The binder covered a largely helical surface of the lysozyme inhibitor LprI-like N-terminal domain-containing protein from Rhodobacterales. Glycine-rich stretches ran through this surface, alongside a hydrophobic patch of tryptophan and leucine, several charged side chains and neighbouring loops.

Target sequence: MKWLALMLLPGAAFAQDGLVFSPQATEACFAEEGYAEDCIGLSANQCMTDIVGGESTAGMGGCLDAEWQYWDDRLNAAYGAAMEQAKSMDEDKMDFAPSQAEALQAMQRLWIPYRDGQCDYVRSQWGGGTGGGPASLECLMTLTARQALFLESATQEY

Starting minibinder, 92 residues: MLTREEFVEELRKRLPGPSKELLSKLVFVANFFLIRARFKEKGKPLFSEEDVEESRRMLEEEYEEAMKEAKTEEERKDVEEAKKVIEELFGL

Co-folded model of the target and the binder:
Amino acid sequence: MKWLALMLLPGAAFAQDGLVFSPQATEACFAEEGYAEDCIGLSANQCMTDIVGGESTAGMGGCLDAEWQYWDDRLNAAYGAAMEQAKSMDEDKMDFAPSQAEALQAMQRLWIPYRDGQCDYVRSQWGGGTGGGPASLECLMTLTARQALFLESATQEY
Amino acid sequence: MLTREEFVEELRKRLPGPSKELLSKLVFVANFFLIRARFKEKGKPLFSEEDVEESRRMLEEEYEEAMKEAKTEEERKDVEEAKKVIEELFGL
């Protein structure tokens, strides 16, 4: 199932459209053991390198947003898997024990405005200057990637 | 506002030809305006007027390059229509 999904859905579909962004650098990085955080931004950087004007505001913005959407997709999938597991575990919980599903939902509700606030702060440091947009998008990409990795690790089997 | 996938689908409905490589740079620059619109709708404008002007200029540059690289009338029509759709969608 996983190998079929990889061949049919996320990265291959986007790469085949010729829209310059491919998650391949990120996915290759995860295949080569190392710090997962070192893999964040690699596909956006490759995107910026692969196009003429990739280091312009439009180019950086587009490439960073594309990798941000890639991580947002991974985050949404990880949240869904974590929620299904949490509900399953809650069916047999002790009466006194806290609900995993409620804790997961509460955490994610707090995380979204935290991410946005942190990236608004990052943007504010540019004072309305040209770099603020790309800096905000890089912040959103990075924080979303970290949250996705956290939730993916929470549901991984031994 | 359109997602990136919906925007690409809209362009493909209007651009059935084999001009994907010619169009990829126009679509990429247009993605800036999609991102801008998305953040503006949320009340959190992300880009300065200077950023917008740079991206308008870049759209014109990429259009001109694509027209130079087009080899058939079909390809030229695709590039022209793509720019027209981008301008209509974003009020440029």

All structures and outcomes described here were predicted by computation, and none was checked by experiment.

At the start, the binder's second helix laid Phe28, Phe32, Ile35 and Phe39 along the target, and the following loop added Leu46 and Phe47. Binder Arg38 and Lys44 formed salt bridges with target Asp65 and Asp120, respectively. Each binder mutant was compared with the parent sequence, meaning the best design up to that point.

## Ser55→Asn

With Ser55→Asn in the third helix, the modelled interface deteriorated. The serine had only grazed target Ala58, and the mutant could not be placed reliably on the target. Room for a larger side chain may have been limited, but so slight a contact explained little.

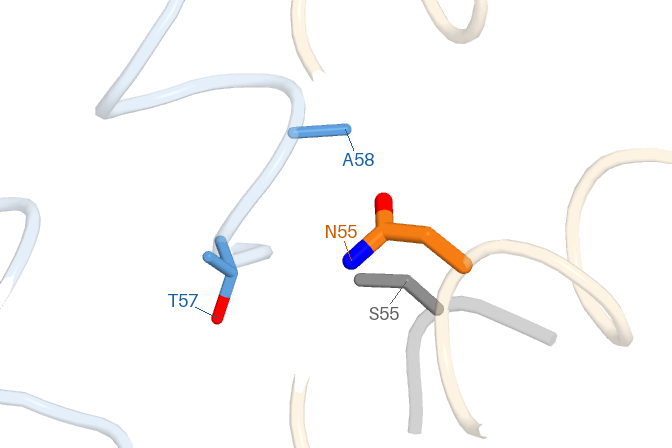
Ser55→Asn, with the old side chain in gray, the new one in orange, and target Thr57 and Ala58 in blue. Throughout, dashed lines are the polar contacts of just the one model drawn; some don't hold up in repeat predictions, and the text doesn't count them.

## Leu46→Pro/Ser48→Pro

The loop substitutions Leu46→Pro/Ser48→Pro made the modelled interface deteriorate sharply. Leu46 had rested against target Gly133 and Leu137 and made a backbone hydrogen bond to target Arg123, while Ser48 brushed target Gly128. No dependable pose emerged. Proline restricts the backbone and lacks an amide hydrogen, so either substitution could have distorted the loop.

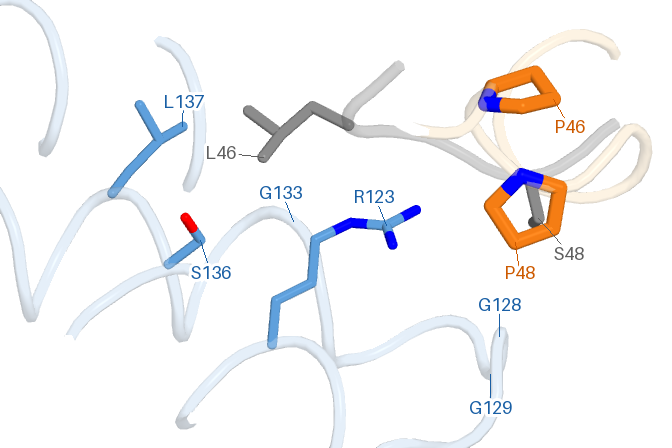
Leu46→Pro/Ser48→Pro laid onto the parent's pose, near target Arg123, Gly128, Gly133 and Leu137.

## Phe28→Ile/Phe32→Arg

Phe28→Ile/Phe32→Arg changed the second helix, and the modelled interface deteriorated greatly. Both rings had lain against target Ala58, with Phe28 also covering target Ile51 and Gly59. The mutant's placement was uncertain. Putting a charge against a nonpolar spot may have been costly, although the pair did not separate the two effects.

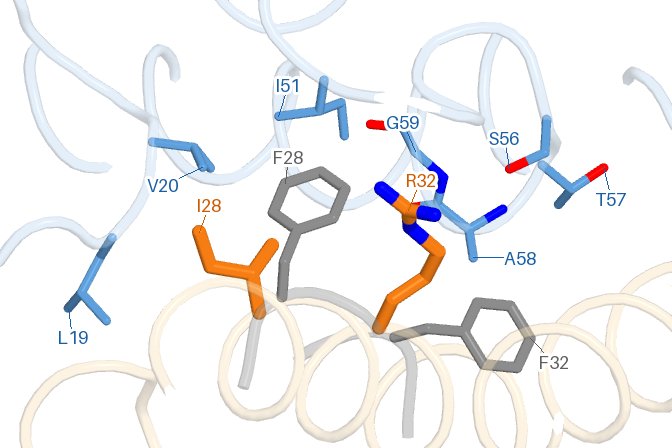
Phe28→Ile/Phe32→Arg superimposed on the parent's pose, with target Ile51, Ala58 and Gly59.

## Phe28→Tyr/Leu46→Pro

A large deterioration of the modelled interface followed Phe28→Tyr/Leu46→Pro. Tyrosine added a hydroxyl to the ring beside target Ile51, and proline removed the leucine side chain that met target Gly133 and Leu137. As in the earlier mutant containing Pro46, no reliable pose was found, which cast suspicion on the proline without clearing the tyrosine.

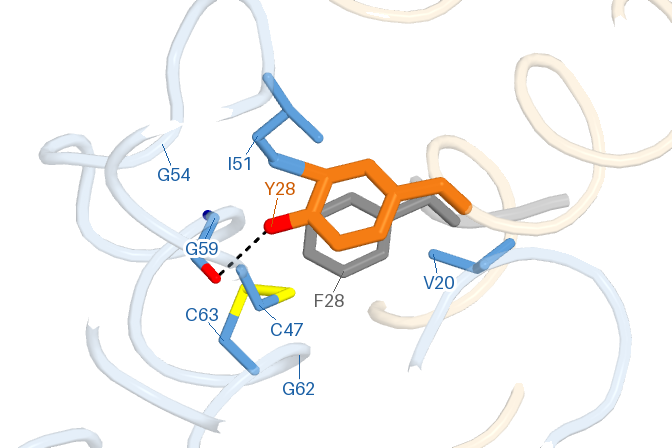
Phe28→Tyr among target residues including Val20, Ile51, Gly59 and Gly62.

## Lys25→Gly/Val27→Ile

With Lys25→Gly/Val27→Ile in the second helix, the modelled interface improved greatly. Lys25 had only skimmed target Val52, and glycine made no lasting contact. Val27 had leaned on target Leu19, whereas the larger isoleucine lay against target Asp17 and Gly18.

Farther away, binder Asp51 gained a hydrogen bond to target Thr57, and binder Met58 met target Ala58. The binder may have settled more snugly overall, but neither substitution could be credited alone. Both entered the parent sequence.

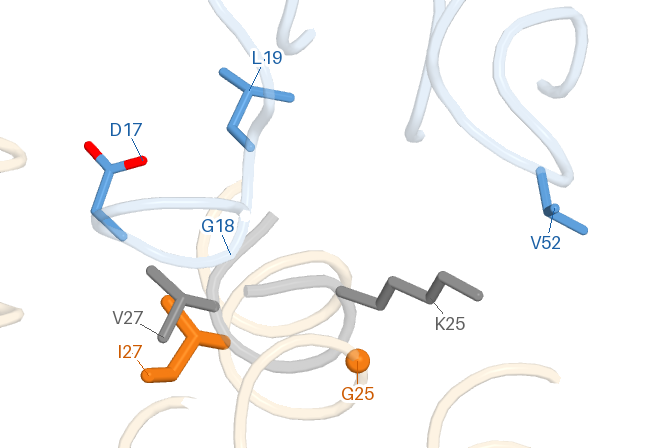
Lys25→Gly/Val27→Ile with target Asp17, Gly18, Leu19 and Val52.

## Glu21→Val

Glu21→Val, in the second helix, caused the modelled interface to deteriorate severely. The glutamate had no persistent partner on the target, yet the mutant lacked a trustworthy pose. The contacts did not explain this, though valine's lower helix propensity might have contributed.

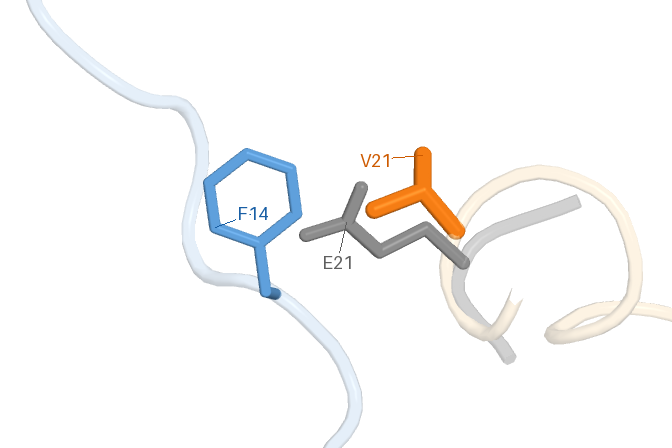
Glu21→Val overlaid on the parent's pose, with target Phe14.

## Phe28→Ile

When Phe28→Ile was made alone, the modelled interface improved. The ring had spanned target Leu19, Ile51, Ala58 and Gly59, and isoleucine kept the contacts with Ile51 and Ala58. Binder Glu50 came to rest on target Thr130, while binder Asp51 lost its hydrogen bonds to target Thr57 and Thr130, and binder Met58 left target Ser56.

A compact hydrophobic side chain apparently fitted well enough to offset these losses, and Ile28 joined the parent sequence. This pointed to Arg32 as the likelier problem in Phe28→Ile/Phe32→Arg, although that mutant had a different parent.

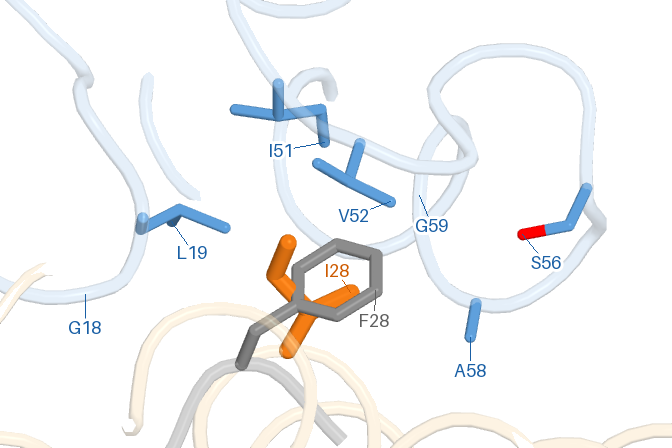
Phe28→Ile beside target Leu19, Ile51, Ala58 and Gly59.

## Leu46→Phe

After Leu46→Phe in the loop, the modelled interface deteriorated markedly. The ring retained leucine's contacts with target Gly133 and Leu137 and also reached target Ser136. Binder Ile27 and Met58 regained target Asp17 and Ser56, respectively, but binder Asp51 lost target Thr130. The added contacts brought no net benefit, perhaps because the ring was too bulky for the loop to sit well against the target helix.

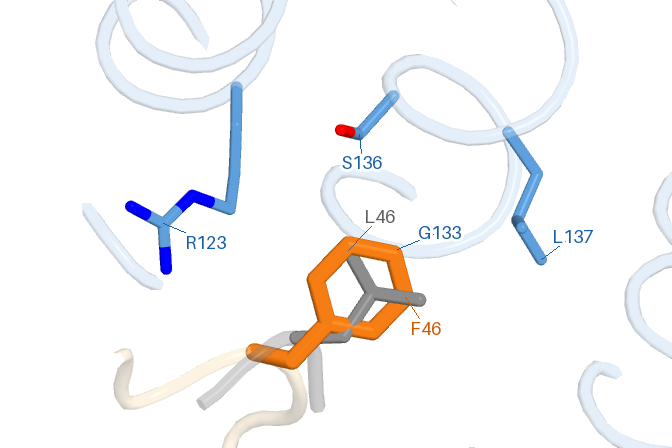
Leu46→Phe with target Arg123, Gly133, Ser136 and Leu137.

## Ile28→Phe/Leu46→Gly

Combining Ile28→Phe/Leu46→Gly made the modelled interface deteriorate steeply. The first substitution restored the less favored ring at the position facing target Ile51 and Ala58. The second removed the side chain covering target Gly133 and Leu137. With no credible pose for the mutant, its new contacts could not be assessed.

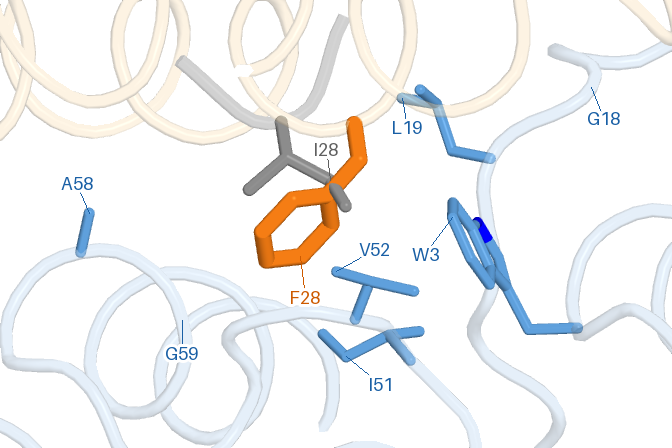
Ile28→Phe near target Leu19, Ile51, Val52 and Ala58.

## Leu46→Gly

On its own, Leu46→Gly led to a deterioration of the modelled interface. Glycine made a backbone hydrogen bond to target Arg123 but gave up the packing against target Gly133 and Leu137. Binder Pro45 now touched that arginine without hydrogen bonding to it, and binder Glu50 lost target Thr130.

A backbone bond seemed a poor replacement for leucine's nonpolar bulk. The setback was smaller than with Ile28→Phe/Leu46→Gly, consistent with a separate cost for restoring Phe28.

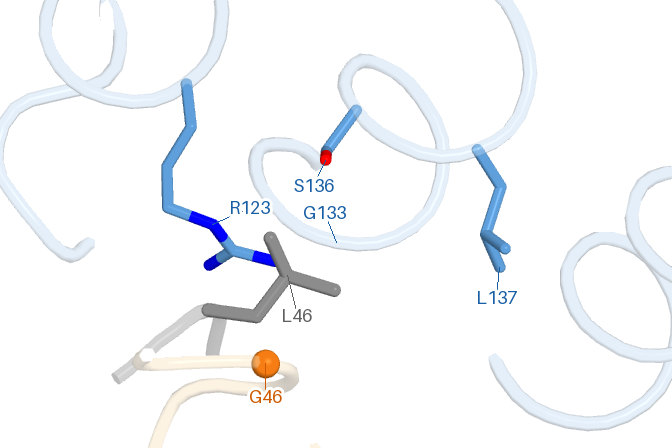
Leu46→Gly alongside target Arg123, Gly133, Ser136 and Leu137.

## Arg12→Trp/Phe39→Leu

Arg12→Trp/Phe39→Leu altered the first and second helices, and the modelled interface deteriorated greatly. Tryptophan reached target Asp17, whereas Arg12 had made no stable contact. Phe39 had nestled against target Trp68, Leu137 and Leu140, but leucine only grazed the first two.

New contacts from binder Ile27 to target Leu19 and from binder Leu46 to target Ser136 did not compensate. Underfilling the hydrophobic patch was a plausible cause, though the tryptophan could also have contributed.

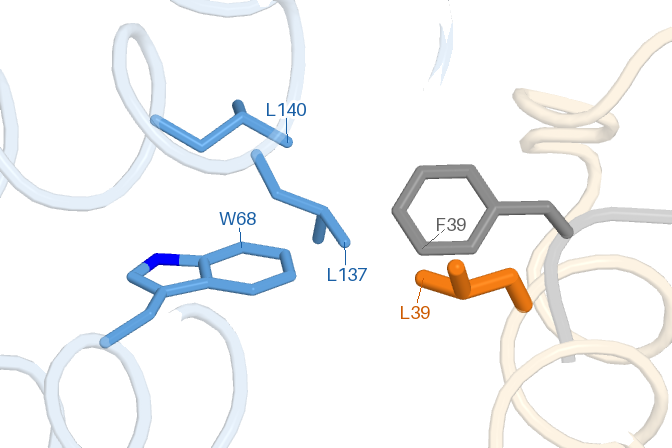
Phe39→Leu facing target Trp68, Leu137 and Leu140.

## Lys20→His/Pro45→Glu

For Lys20→His/Pro45→Glu, the modelled interface improved. Lys20, in the second helix, had lightly touched target Asp17, and histidine found no steady partner. In the loop, Glu45 kept proline's backbone hydrogen bond to target Arg123, an interaction that needs no particular side chain. Target Thr57 gained a hydrogen bond from binder Asp51 and lost one from binder Glu54.

A negative charge near the arginine may have helped, but no salt bridge appeared, and the contacts did not single out either substitution. Both were carried into the parent sequence.

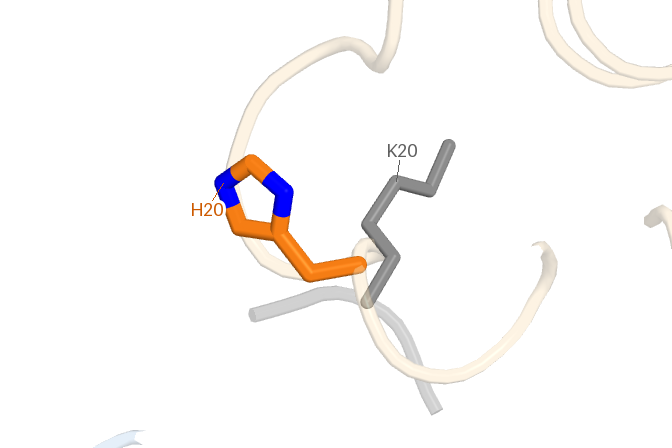
Lys20→His, with no target residue near enough to be drawn.

## Arg12→Glu

Arg12→Glu in the first helix left the modelled interface essentially unchanged. In this parent, the arginine lay against target Asp17. Glutamate made no lasting contact, and the binder shifted its pose. The tolerated charge reversal suggested that this contact mattered little, and the parent sequence kept Arg12.

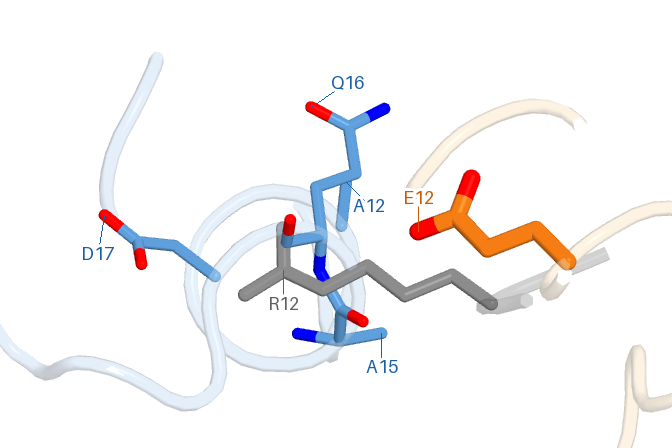
Arg12→Glu with target Ala12, Ala15, Gln16 and Asp17.

## Ile28→Ser

Ile28→Ser brought a sharp deterioration of the modelled interface. Isoleucine's close fit against target Ile51 and Ala58 gave way to glancing contacts with those residues and with target Leu19, Val52 and Gly59. The pose moved, bringing binder Ile27 onto target Leu19 and binder Met58 onto target Ala58. Serine was probably too small and polar to fill this nonpolar site.

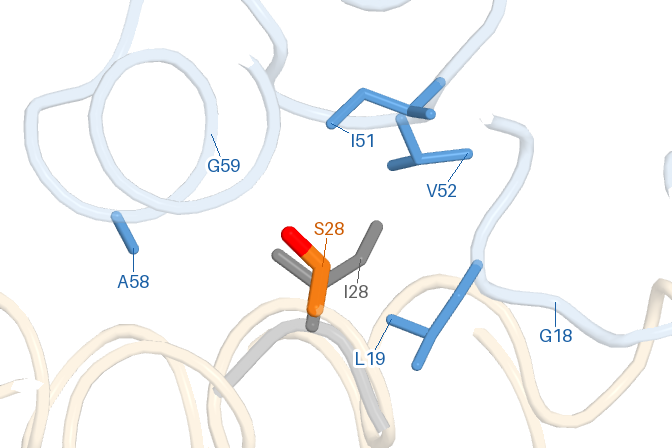
Ile28→Ser among target Leu19, Ile51, Val52, Ala58 and Gly59.

## Val8→Ile/Ile35→Phe

With Val8→Ile/Ile35→Phe, the modelled interface deteriorated severely. Val8 in the first helix had met target Asp17, and Ile35 in the second had sat against target Asp65 and Leu137. The mutant could not be positioned with confidence. A ring at position 35 may have crowded the middle of the interface, but its effect was not separated from that of Ile8.

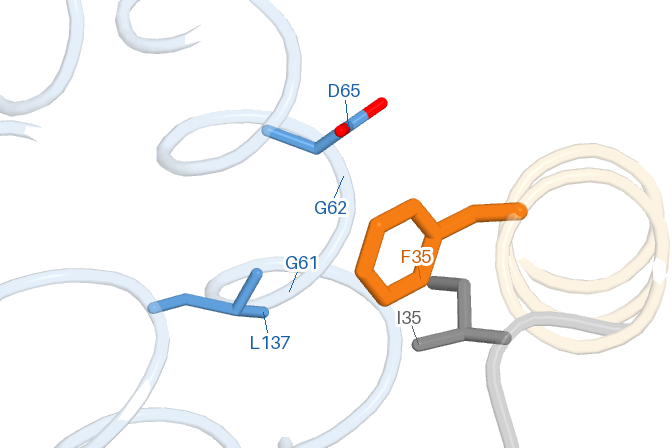
Ile35→Phe near target Gly61, Gly62, Asp65 and Leu137.

## The resulting design

The best design carried Lys20→His/Lys25→Gly/Val27→Ile/Phe28→Ile/Pro45→Glu. Its modelled interface was greatly improved over the start and was predicted with confidence.

Final sequence: MLTREEFVEELRKRLPGPSHELLSGLIIVANFFLIRARFKEKGKELFSEEDVEESRRMLEEEYEEAMKEAKTEEERKDVEEAKKVIEELFGL

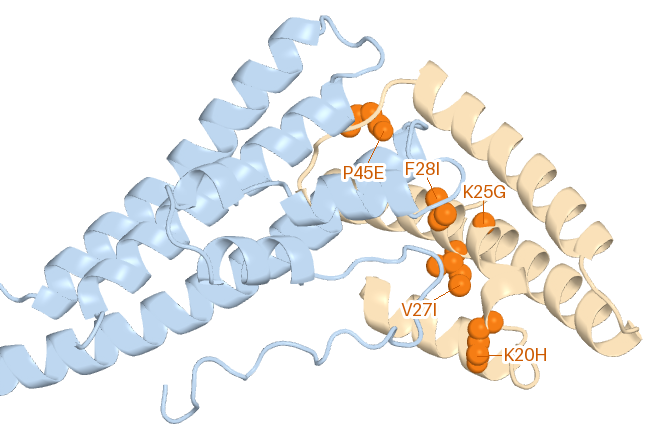
The whole final complex, with the target in pale blue, the binder in pale orange and the side chains that differ from the start as orange spheres.

## What the target wanted from a binder

The predictions favored a hydrophobic face on the binder's second helix: Ile28 against target Ile51 and Ala58, Phe32 over target Ala58, Ile35 against target Asp65 and Leu137, and Phe39 on target Trp68, Leu137 and Leu140. Binder Leu46 and Phe47 extended this face over target Gly133. The clearest preferences were for medium-sized aliphatic side chains, with isoleucine outperforming phenylalanine and serine at position 28, and leucine outperforming phenylalanine and glycine at position 46.

Around this core, the favored design kept positive charges at binder positions 38 and 44, opposite target Asp65 and Asp120. The backbone of binder residues 45 and 46 hydrogen bonded to target Arg123, and binder Asp51 and Glu54 to target Thr57. Binder Gly25 with Ile27, and His20 with Glu45, were supported only as pairs.

The predictions argued against binder Val21 and Asn55, even though those positions had little or no contact with the target. They also disfavored mutants with proline at 46 and 48, arginine at 32, phenylalanine at 35 or leucine at 39, although each of these was tried only alongside another substitution.